The target is the divalent-cation tolerance protein CutA from Insolitispirillum peregrinum.

Target sequence (its residues carry no prefix): MSRQTETDVQILYCTAADQQQALAIGQSLVDARLAACVNILGPMTSIYRWEDKTETSVEVAFIVKTTTECVDLAISLIKNMHSYELPCIVTVPVSGGCGDFLSWIRQSVAR

Starting antibody Fv (heavy chain H: and light chain L:, each numbered sequentially): VH: QVQLQESGPGLVKPSETLSLTCTVSGGLFGGSSYSWIRQPPGKGLEWIGYIFVLGVALYNPSLRSRVTISVDTSKNQFSLKLSSVTAADTAVYYCARHHSVYSPSSPRDIIWGQGTMVTVSS VL: DIQMTQSPSSLSASVGDRVTITCQASQDIYLFLNWYQQKPGKAPKLLIYDASRLQTGVPSRFSGSGSGTDFTFTISSLQPEDIATYYCQQYGSVPPTFGLGTKVDIK

Predicted complex (target, then binder):
């Protein structure tokens, strides 16, 4: 196993019940400077086990680009606006990328 | 048991502002999103906008320049203001609540108010 | 805006008949479609969400199917209490939009 060098940039992978929810959350995150941008990827079918049954549902996926320092507040905002009691909000650390783009993310969020 | 009640003037003069309030009772106000929908007499339904409890609103582009939806959590209310009204704005106005669901497979819970008729006339 | 074309605009059928209403979206809305029942003087009541899922407390004679742009609503055996206007509504894009409705009467 190897230790990887990580940046201070994070991606949050998230789901929403529909397009309206994803748009409202995304706009709120950017306006609050808790995200540099939000990408709404579109509709998807989710398959998962819930209370001992395999369930299928319709959702919208979206991605949040932010910094490590903003992650906790971004998660709190998403939870507050989300219709689910247990929303999908997971972080993916960014190990590198285009320097100018990473710098733009840092400049676009609150410190 | 959650209930929604629309209130406001039933008659509004042309060029003035239509102002309605929806009061939510019998349940938690937070954790939900709210909407206004209207229906002109004998016609179909038109979505006006959503508001989320944190005050973020999404509006129908056709109405965006004239519409404001706001929320007052201290009174468990959300409101609609539609400016510069004409006879075309005569309709039954409904408020609705889109309650938080437990999981993505849970039934969508949409609760409508009874509706209130607003007539735009001199 | 996504236009929802609903047909027929009205129909009459006998008690026990199978009733079918269609709704076509001008753009792909995946499965994001509701069916509502509205009786005179009342607010719409949600019957079916996500194109085919029956809302709690709605009789099983109501069903929905379809995906993408073409959707169908069915009452398997029409009952007297089913006299109403039925609307489809998409929520795959903002603004959500409604069909013009189908008035269902008993012969």
């Amino acid at each position: 196993m190897s230790r990887q060098t990580e940046t201070d940039v994070q991606i949050l992978y998230c789901t929403a019940a529909d397009q309206q929810q994803a748009l409202a959350i995304g706009q709120s995150l950017v306006d609050a400077r808790l995200a540099a941008c939000v990408n709404i990827l579109g509709p998807m079918t989710s398959i998962y086990r819930w209370e001992d049954k395999t369930e299928t549902s319709v959702e919208v996926a979206f991605i949040v680009k932010t910094t490590t320092e903003c992650v906790d507040l971004a998660i709190s905002l998403i939870k507050n606006m989300h219709s689910y009691e247990l929303p999908c909000i997971v972080t993916v650390p960014v190990s590198g990328g285009c320097g100018d783009f990473l710098s733009w993310i840092r400049q676009s969020v609150a410190r | 048991q959650v209930q929604l009640q629309e209130s406001g003037p039933g008659l509004v003069k042309p060029s003035e502002t239509l102002s309605l309030t929806c009061t939510v009772s019998g349940g938690l106000f937070g954790g939900s999103s709210y909407s206004w929908i209207r229906q002109p007499p004998g016609k179909g339904l038109e979505w006006i906008g959503y508001i989320f409890v944190l005050g973020v609103a999404l509006y129908n582009p056709s109405l965006r320049s004239r519409v404001t939806i706001s929320v007052d959590t201290s009174k468990n209310q959300f409101s609609l203001k539609l400016s510069s009204v004409t006879a075309a704005d005569t309709a039954v106005y409904y408020c609705a609540r889109h309650h938080s669901v437990y999981s993505p497979s849970s039934p969508r819970d949409i609760i409508w108010g009874q509706g209130t008729m607003v007539t735009v006339s001199s | 805006d996504i236009q929802m074309t609903q047909s027929p605009s009205s129909l009459s059928a006998s008690v026990g008949d199978r009733v079918t209403i269609t709704c076509q979206a001008s753009q792909d809305i995946y499965l994001f479609l509701n069916w509502y029942q509205q009786k005179p003087g009342k607010a719409p009541k949600l019957l079916i969400y996500d194109a085919s899922r029956l809302q709690t407390g709605v009789p099983s004679r109501f069903s929905g199917s379809g995906s993408g742009t073409d959707f169908t609503f069915t009452i398997s055996s029409l009952q007297p209490e089913d006299i109403a206007t039925y609307y489809c509504q998409q929520y795959g894009s903002v603004p959500p939009t409604f069909g013009l409705g189908t008035k269902v009467d008993i012969k």

All structures and binding outcomes here are computed predictions, not experimental measurements.

## Candidate 1: H:Leu58Gln and L:Tyr30His

Together, H:Leu58Gln and L:Tyr30His are predicted to diminish binding sharply relative to the starting design. H:Leu58, in CDR-H2, rests against Gln20 and Leu23 on a target helix. L:Tyr30, in CDR-L1, covers the strand residues Pro43, Met44 and Val58 and hydrogen-bonds to Thr45. The candidate has no reliable modelled placement, so its contacts are unknown. Both replacements offer less hydrophobic surface, a plausible cost, but neither can be singled out. The starting sequence remains the working design.

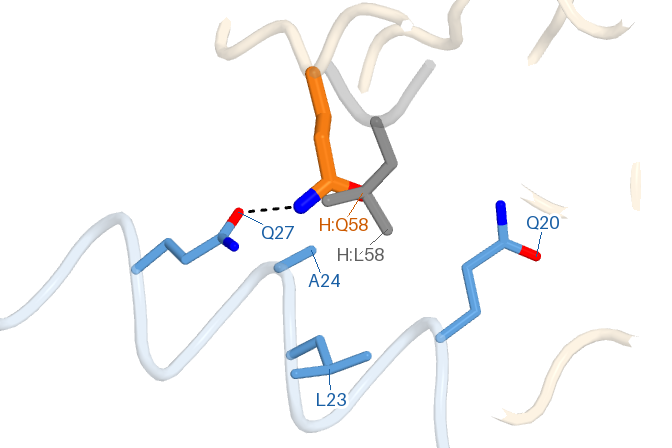
H:Leu58Gln beside Gln20, Leu23, Ala24 and Gln27, with the old side chain gray, the new one orange and target residues blue. Throughout, dashed lines are the polar contacts of just the one model drawn; only those that persist from model to model count as bonds in the text.

## Candidate 2: H:Tyr102Pro

H:Tyr102Pro leaves computed binding about the same. This CDR-H3 tyrosine lies against Glu85 in a target loop, whereas proline touches Trp50 on a strand. Proline rings sit well on aromatic faces, so one contact may make up for the other. The change is not kept.

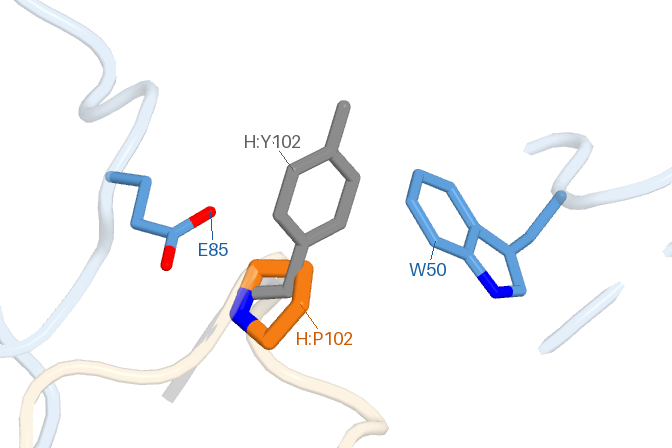
H:Tyr102Pro with Trp50 and Glu85.

## Candidate 3: H:Gly30Lys and H:Ser103Arg

With H:Gly30Lys and H:Ser103Arg, computed binding goes up. In CDR-H1, lysine reaches Asn80, where glycine makes no lasting contact. In CDR-H3, arginine keeps serine's contact with Trp50 and adds a salt bridge to Glu55. Elsewhere, H:Ser105 gains a hydrogen bond to Glu55 and L:Phe32 meets Glu59.

A long, positive side chain suits an aromatic residue next to an acid, although the two changes are not tested separately. Both enter the working design.

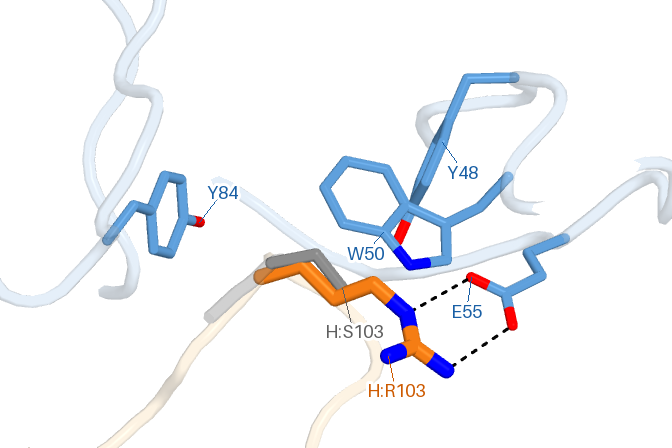
H:Ser103Arg among Tyr48, Trp50, Glu55 and Tyr84.

## Candidate 4: H:Tyr102Gly

H:Tyr102Gly makes a poorer predicted binder. In the working design, the tyrosine now touches both Trp50 and Glu85. Glycine retains the main-chain hydrogen bond with Glu85 but gives up the side-chain packing. Neighbors shift too: H:Pro104 gains Trp50 and loses Glu59, and H:Val101 leaves Tyr84. Since proline is tolerated here, the position probably needs some ring surface against Trp50, or less flexibility than glycine allows. Tyrosine stays.

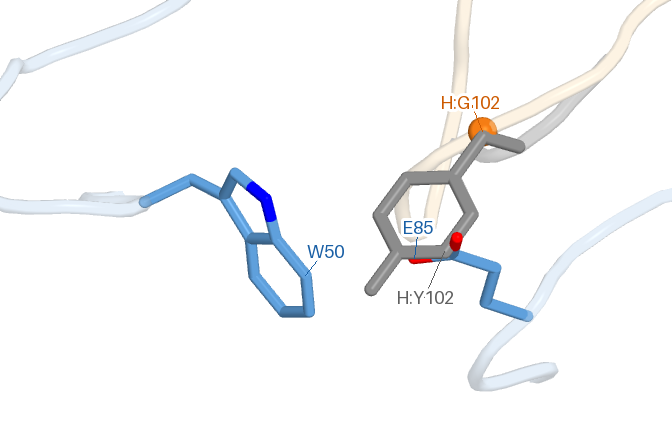
H:Tyr102Gly with Trp50 and Glu85.

## Candidate 5: L:Gly92Tyr

The predicted effect of L:Gly92Tyr is strongly negative. The CDR-L3 glycine only grazes Gln19, and with tyrosine the complex cannot be modelled with confidence. There may be no room for a ring, or the loop may need a backbone shape that favors glycine. The change is dropped.

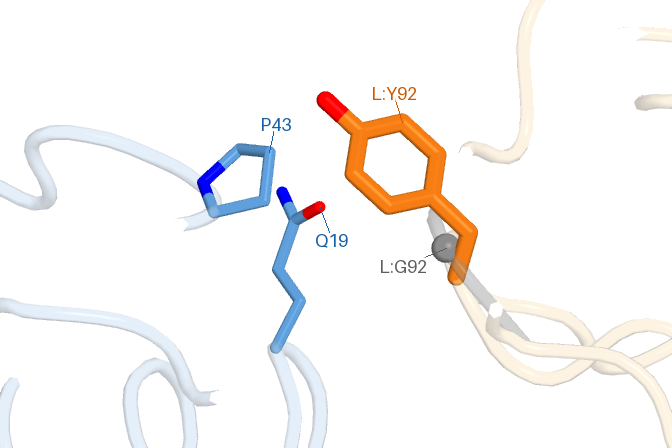
L:Gly92Tyr near Gln19 and Pro43.

## Candidate 6: H:Lys30Leu and H:Leu54Met

Computed binding goes down with H:Lys30Leu and H:Leu54Met. Leucine at H:30 loses the lysine's contact with Asn80. In CDR-H2, H:Leu54 sits against Asn80 and Met81, while methionine only brushes Asn80. Both changes loosen the hold on the end of this helix, which likely explains the result. Neither is kept.

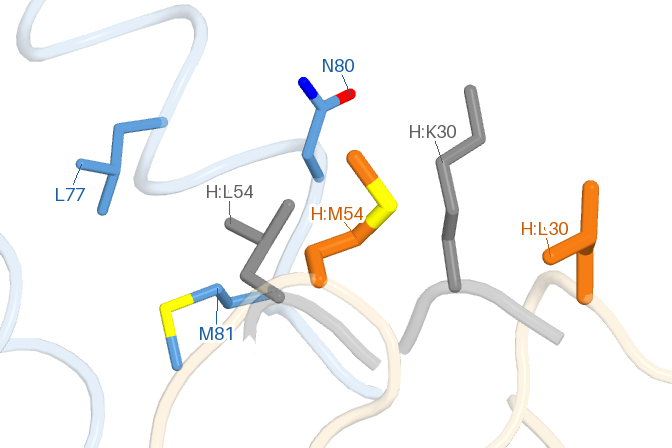
H:Leu54Met and H:Lys30Leu near Leu77, Asn80 and Met81.

## Candidate 7: H:Arg108Leu

H:Arg108Leu is a far poorer predicted binder. The CDR-H3 arginine forms a salt bridge with Asp18 and a hydrogen bond to the backbone of Ala17. Leucine's side chain can do neither, and no dependable bound arrangement emerges. This acidic loop appears to favor a positive, hydrogen-donating partner, so arginine stays.

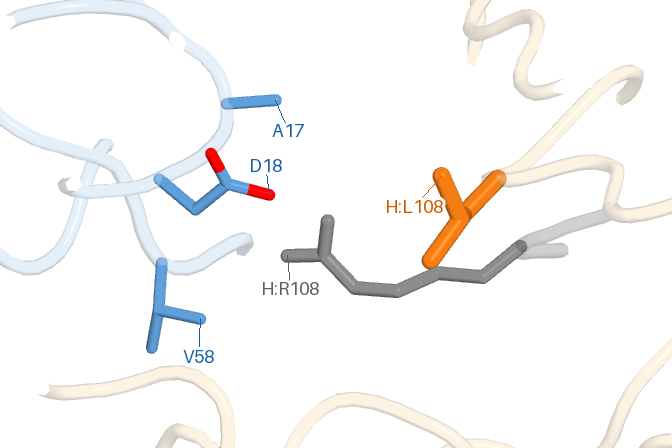
H:Arg108Leu with Ala17, Asp18 and Val58.

## Candidate 8: L:Tyr30Thr

On its own, L:Tyr30Thr is predicted to diminish binding greatly. Tyrosine spans Pro43, Met44 and Val58 and hydrogen-bonds to Thr45, while the threonine version has no trustworthy modelled position. Threonine still offers a hydroxyl but is probably too small to cover this hydrophobic patch. A similar shortfall could have affected histidine in candidate 1. The working design keeps tyrosine.

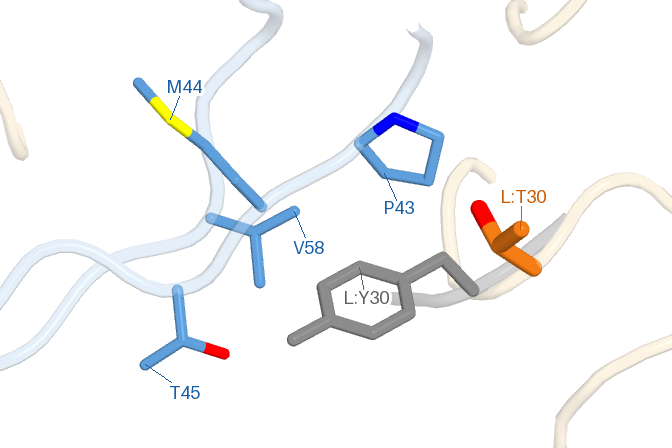
L:Tyr30Thr with Pro43, Met44, Thr45 and Val58.

## Candidate 9: L:Asp50Gln

L:Asp50Gln is predicted to boost binding. The CDR-L2 aspartate simply touches Val58, and glutamine preserves that contact while adding a hydrogen bond to Ser57. Its longer, neutral side chain plausibly suits a strand that already carries Glu55 and Glu59.

CDR-H3 also adjusts. H:Ser100 meets Ser83, H:Arg103 meets Tyr48, and the main-chain bond with Glu85 passes from H:Tyr102 to H:Val101. H:Val101 leaves Tyr84, and H:Arg108 loses its bond to Ala17. Glutamine joins the working design.

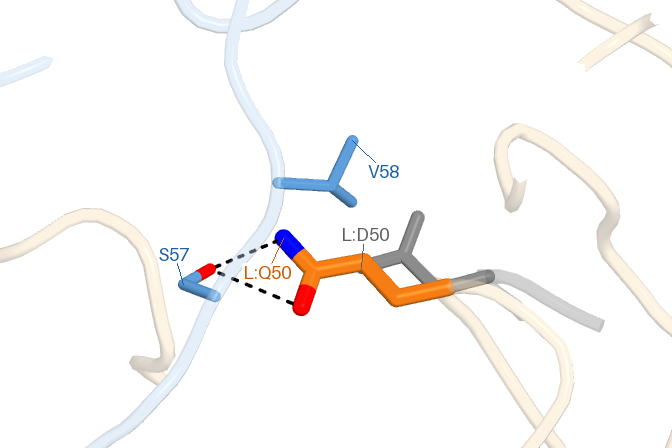
L:Asp50Gln beside Ser57 and Val58.

## Candidate 10: L:Tyr91Phe and L:Ser93Pro

Combining L:Tyr91Phe and L:Ser93Pro in CDR-L3 has a negative predicted effect. Phenylalanine lies against Asp18 as tyrosine does. Serine grazes Gln19, proline grazes both Gln19 and Gln20, and the backbone of L:Val94 gains a hydrogen bond to Gln19. These contacts do not explain the decline. Both changes are discarded.

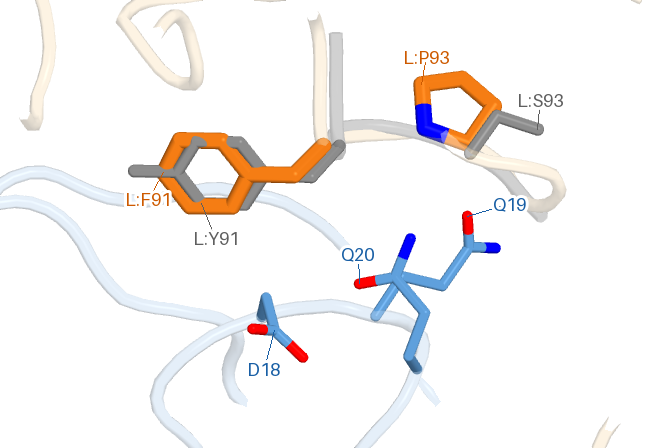
L:Tyr91Phe and L:Ser93Pro near Asp18, Gln19 and Gln20.

## Candidate 11: L:Leu31Phe and L:Tyr91Glu

L:Leu31Phe with L:Tyr91Glu gives a poorer predicted binder. In CDR-L1, leucine's firm contact with Val58 becomes a faint one with phenylalanine. Glutamate at L:91 loses the tyrosine's contact with Asp18 and only skims Gln19 and Gln20, possibly because the two acids repel. In CDR-H3, H:Val101 loses its main-chain pairing with Ser83 and Glu85, though it forms a different bond to Ser83. Either change could be responsible, and neither is kept.

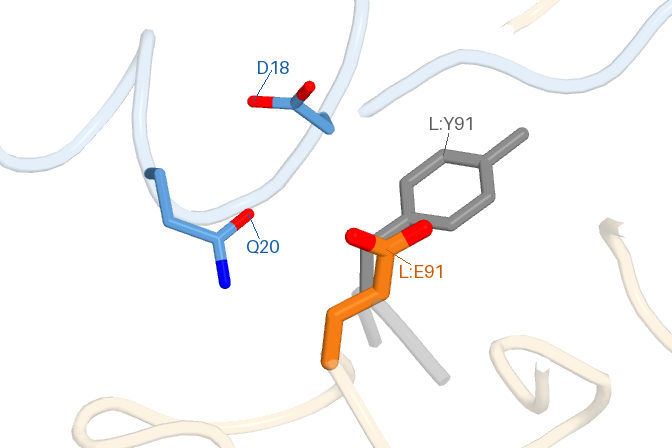
L:Tyr91Glu with Asp18 and Gln20.

## Candidate 12: H:Val101Ile and H:Pro104Trp

Computed binding goes down steeply with H:Val101Ile and H:Pro104Trp. H:Val101 pairs with the main chain of Ser83 and Glu85. H:Pro104 nestles among Tyr48, Glu59 and Tyr84, with its backbone hydrogen-bonded to Ser57. The candidate cannot be placed reliably on the target. Tryptophan, much bulkier than proline and lacking its backbone constraint, is the likelier cause, but is not tested alone. The working design is unchanged.

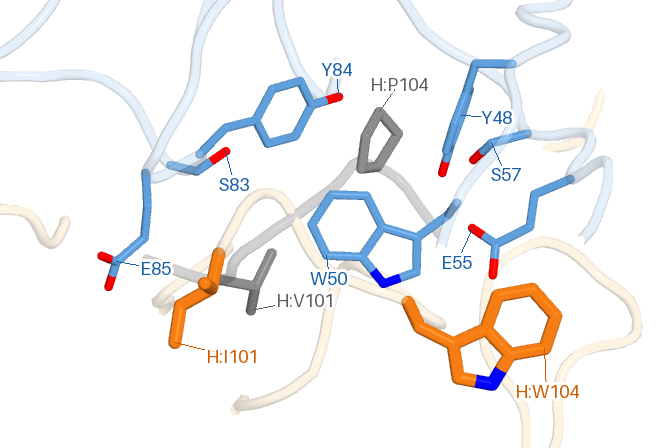
H:Pro104Trp and H:Val101Ile laid onto the working design's pose, with Tyr48, Trp50, Glu55, Ser57, Ser83, Tyr84 and Glu85.

## Candidate 13: H:Leu54Ile and H:Ser100Arg

H:Leu54Ile and H:Ser100Arg together make a better predicted binder. H:Leu54 by now only brushes Asn80, whereas isoleucine settles against Met81. H:Ser100 touches just Ser83, while arginine runs along Ser83, Tyr84 and Glu85 and hydrogen-bonds to the backbone of Lys79, Asn80 and His82. L:Gln50 also gains a bond to the Val58 backbone.

The end of a helix exposes carbonyl oxygens, which are natural partners for arginine. That is an appealing explanation, though the isoleucine may contribute as well. Both changes are carried forward.

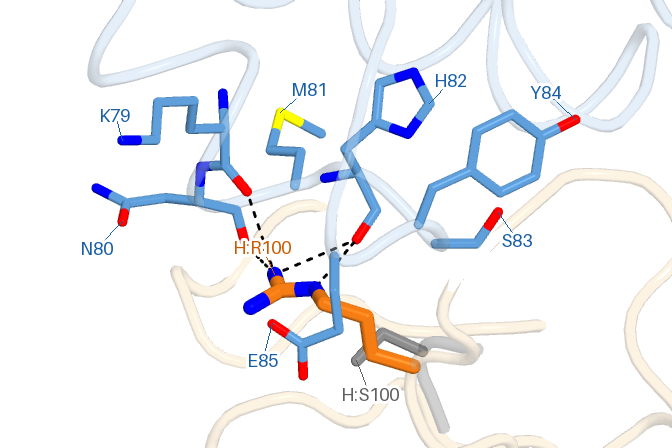
H:Ser100Arg with the stretch from Lys79 to Glu85.

## Candidate 14: H:Tyr102Phe and L:Tyr30Trp

The predicted effect of H:Tyr102Phe and L:Tyr30Trp is roughly neutral. Phenylalanine keeps the contacts with Trp50, Glu85 and Leu86, though not the main-chain bond to Leu86. Tryptophan still covers Pro43 and Met44 but loses Val58 and the Thr45 hydrogen bond. The backbone bonds from H:Pro104 and H:Ser105 to Ser57 also disappear. At both changed positions, ring surface seems to matter more than the hydroxyl. Neither change is adopted.

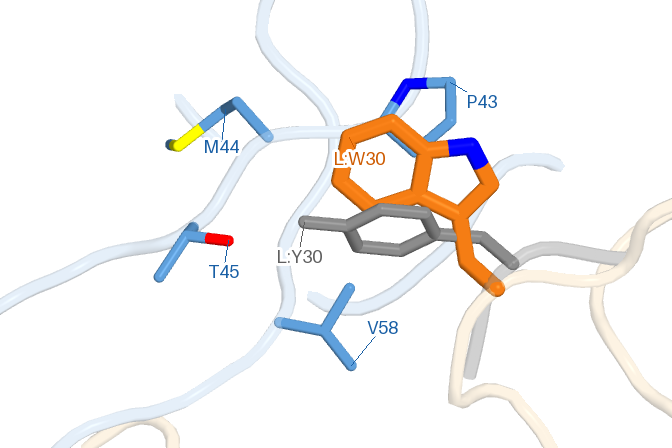
L:Tyr30Trp with Pro43, Met44, Thr45 and Val58.

## Candidate 15: L:Phe32Tyr and L:Arg53Lys

Computed binding holds about level with L:Phe32Tyr and L:Arg53Lys. In CDR-L1, tyrosine retains phenylalanine's contacts with Asp18, Pro43, Val58, Glu59 and Val60, and adds hydrogen bonds to the backbone of Ala17 and Glu59. In CDR-L2, lysine bonds to the Thr56 backbone just as arginine does. L:Tyr30 gains a bond to the Thr45 backbone, but H:Ser105 loses its bond to Ser57 and L:Gln50 its bond to Val58. The gains and losses may cancel, and the working design stays as it is.

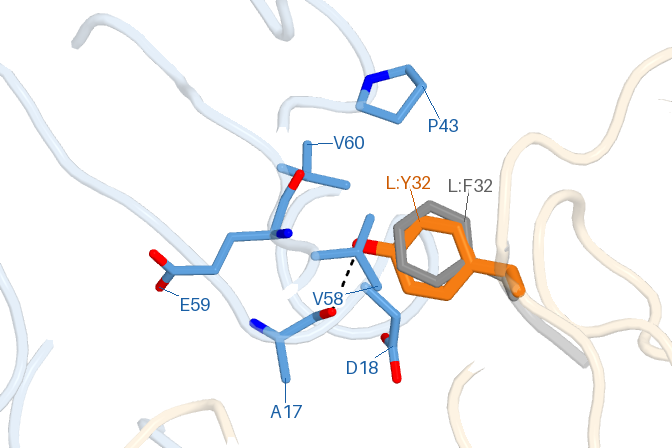
L:Phe32Tyr among Ala17, Asp18, Pro43, Val58, Glu59 and Val60.

## Candidate 16: H:His99Arg and L:Tyr30Trp

H:His99Arg and L:Tyr30Trp make little difference to predicted binding. Neither histidine nor arginine at this CDR-H3 position touches the target consistently. Tryptophan again covers Pro43 and Met44 while giving up Val58 and Thr45, and the CDR-H3 backbone bonds to Ser57 are again lost. This supports the idea that another large aromatic can serve at L:30. Neither change is kept.

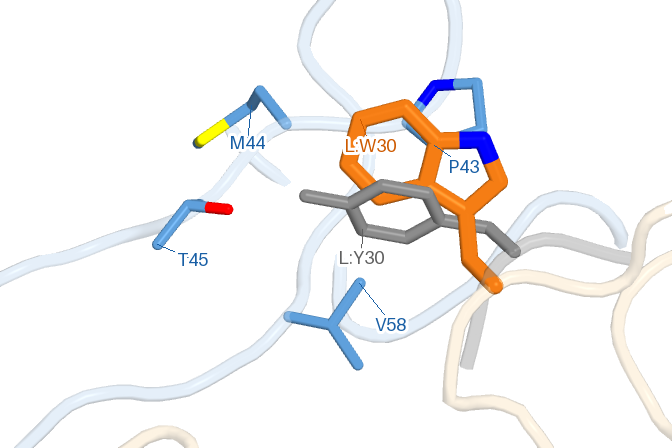
L:Tyr30Trp beside Pro43, Met44, Thr45 and Val58.

## Candidate 17: H:Arg100Ser and H:Arg103Gly

H:Arg100Ser and H:Arg103Gly are predicted to diminish binding severely. They remove the arginine that grips Lys79 through Glu85 and the one that lies against Tyr48 and Trp50 and pairs with Glu55. The modelled complex becomes unreliable. Earlier working designs tolerate serine at H:100, so glycine at H:103, or the combined loss, is the more probable cause. Both arginines stay.

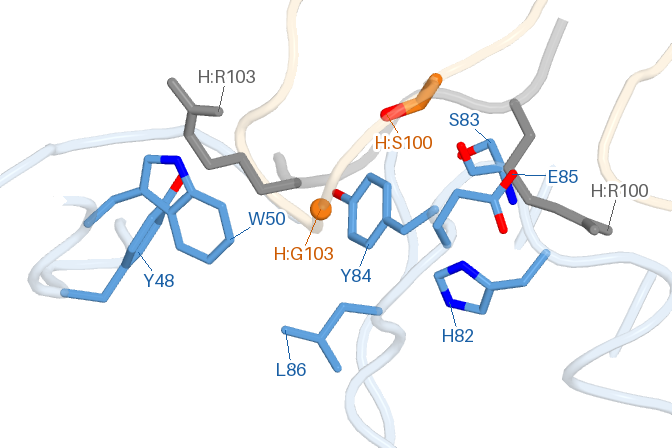
H:Arg100Ser and H:Arg103Gly laid onto the working design's pose, with Tyr48, Trp50 and His82 through Leu86.

## The final design

Candidate 13 is the best overall, a far better predicted binder than the start, with a confidently modelled interface. It carries H:Gly30Lys, H:Leu54Ile, H:Ser100Arg, H:Ser103Arg and L:Asp50Gln.

Final sequence: VH: QVQLQESGPGLVKPSETLSLTCTVSGGLFKGSSYSWIRQPPGKGLEWIGYIFVIGVALYNPSLRSRVTISVDTSKNQFSLKLSSVTAADTAVYYCARHHRVYRPSSPRDIIWGQGTMVTVSS VL: DIQMTQSPSSLSASVGDRVTITCQASQDIYLFLNWYQQKPGKAPKLLIYQASRLQTGVPSRFSGSGSGTDFTFTISSLQPEDIATYYCQQYGSVPPTFGLGTKVDIK

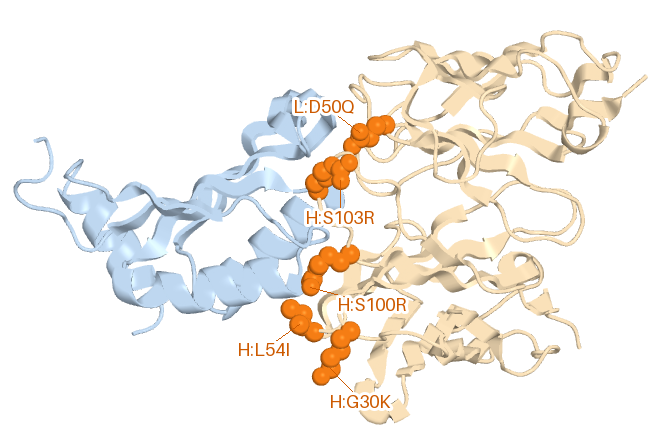
The final complex, with the target pale blue, the binder pale orange and side chains that differ from the start as orange spheres.

## What the target wants

The predictions favor a CDR-H3 that bridges the target's Lys79 to Leu86 stretch and its Tyr48 to Glu59 strands. Arginine suits H:100, facing backbone carbonyls, and H:103, facing Trp50 and Glu55. Between them, H:Val101 pairs with the main chain, and H:102 does best with a ring against Trp50. Compact H:Pro104 fits between Tyr48 and Tyr84. In CDR-H2, hydrophobic side chains, including H:Ile54, cover Met81 and Ala24.

On the light chain, the predictions favor a large aromatic at L:30 over Pro43 and Met44, phenylalanine or tyrosine at L:32, neutral glutamine at L:50 beside Ser57, and arginine or lysine at L:53 for the Thr56 backbone.

They disfavor threonine at L:30, glycine at H:102, tyrosine in place of L:Gly92, and leucine in place of H:Arg108, even though that arginine is not among the final model's contacts. Bulk at H:104 and replacement of L:Tyr91 also look risky, but that evidence comes only from paired changes.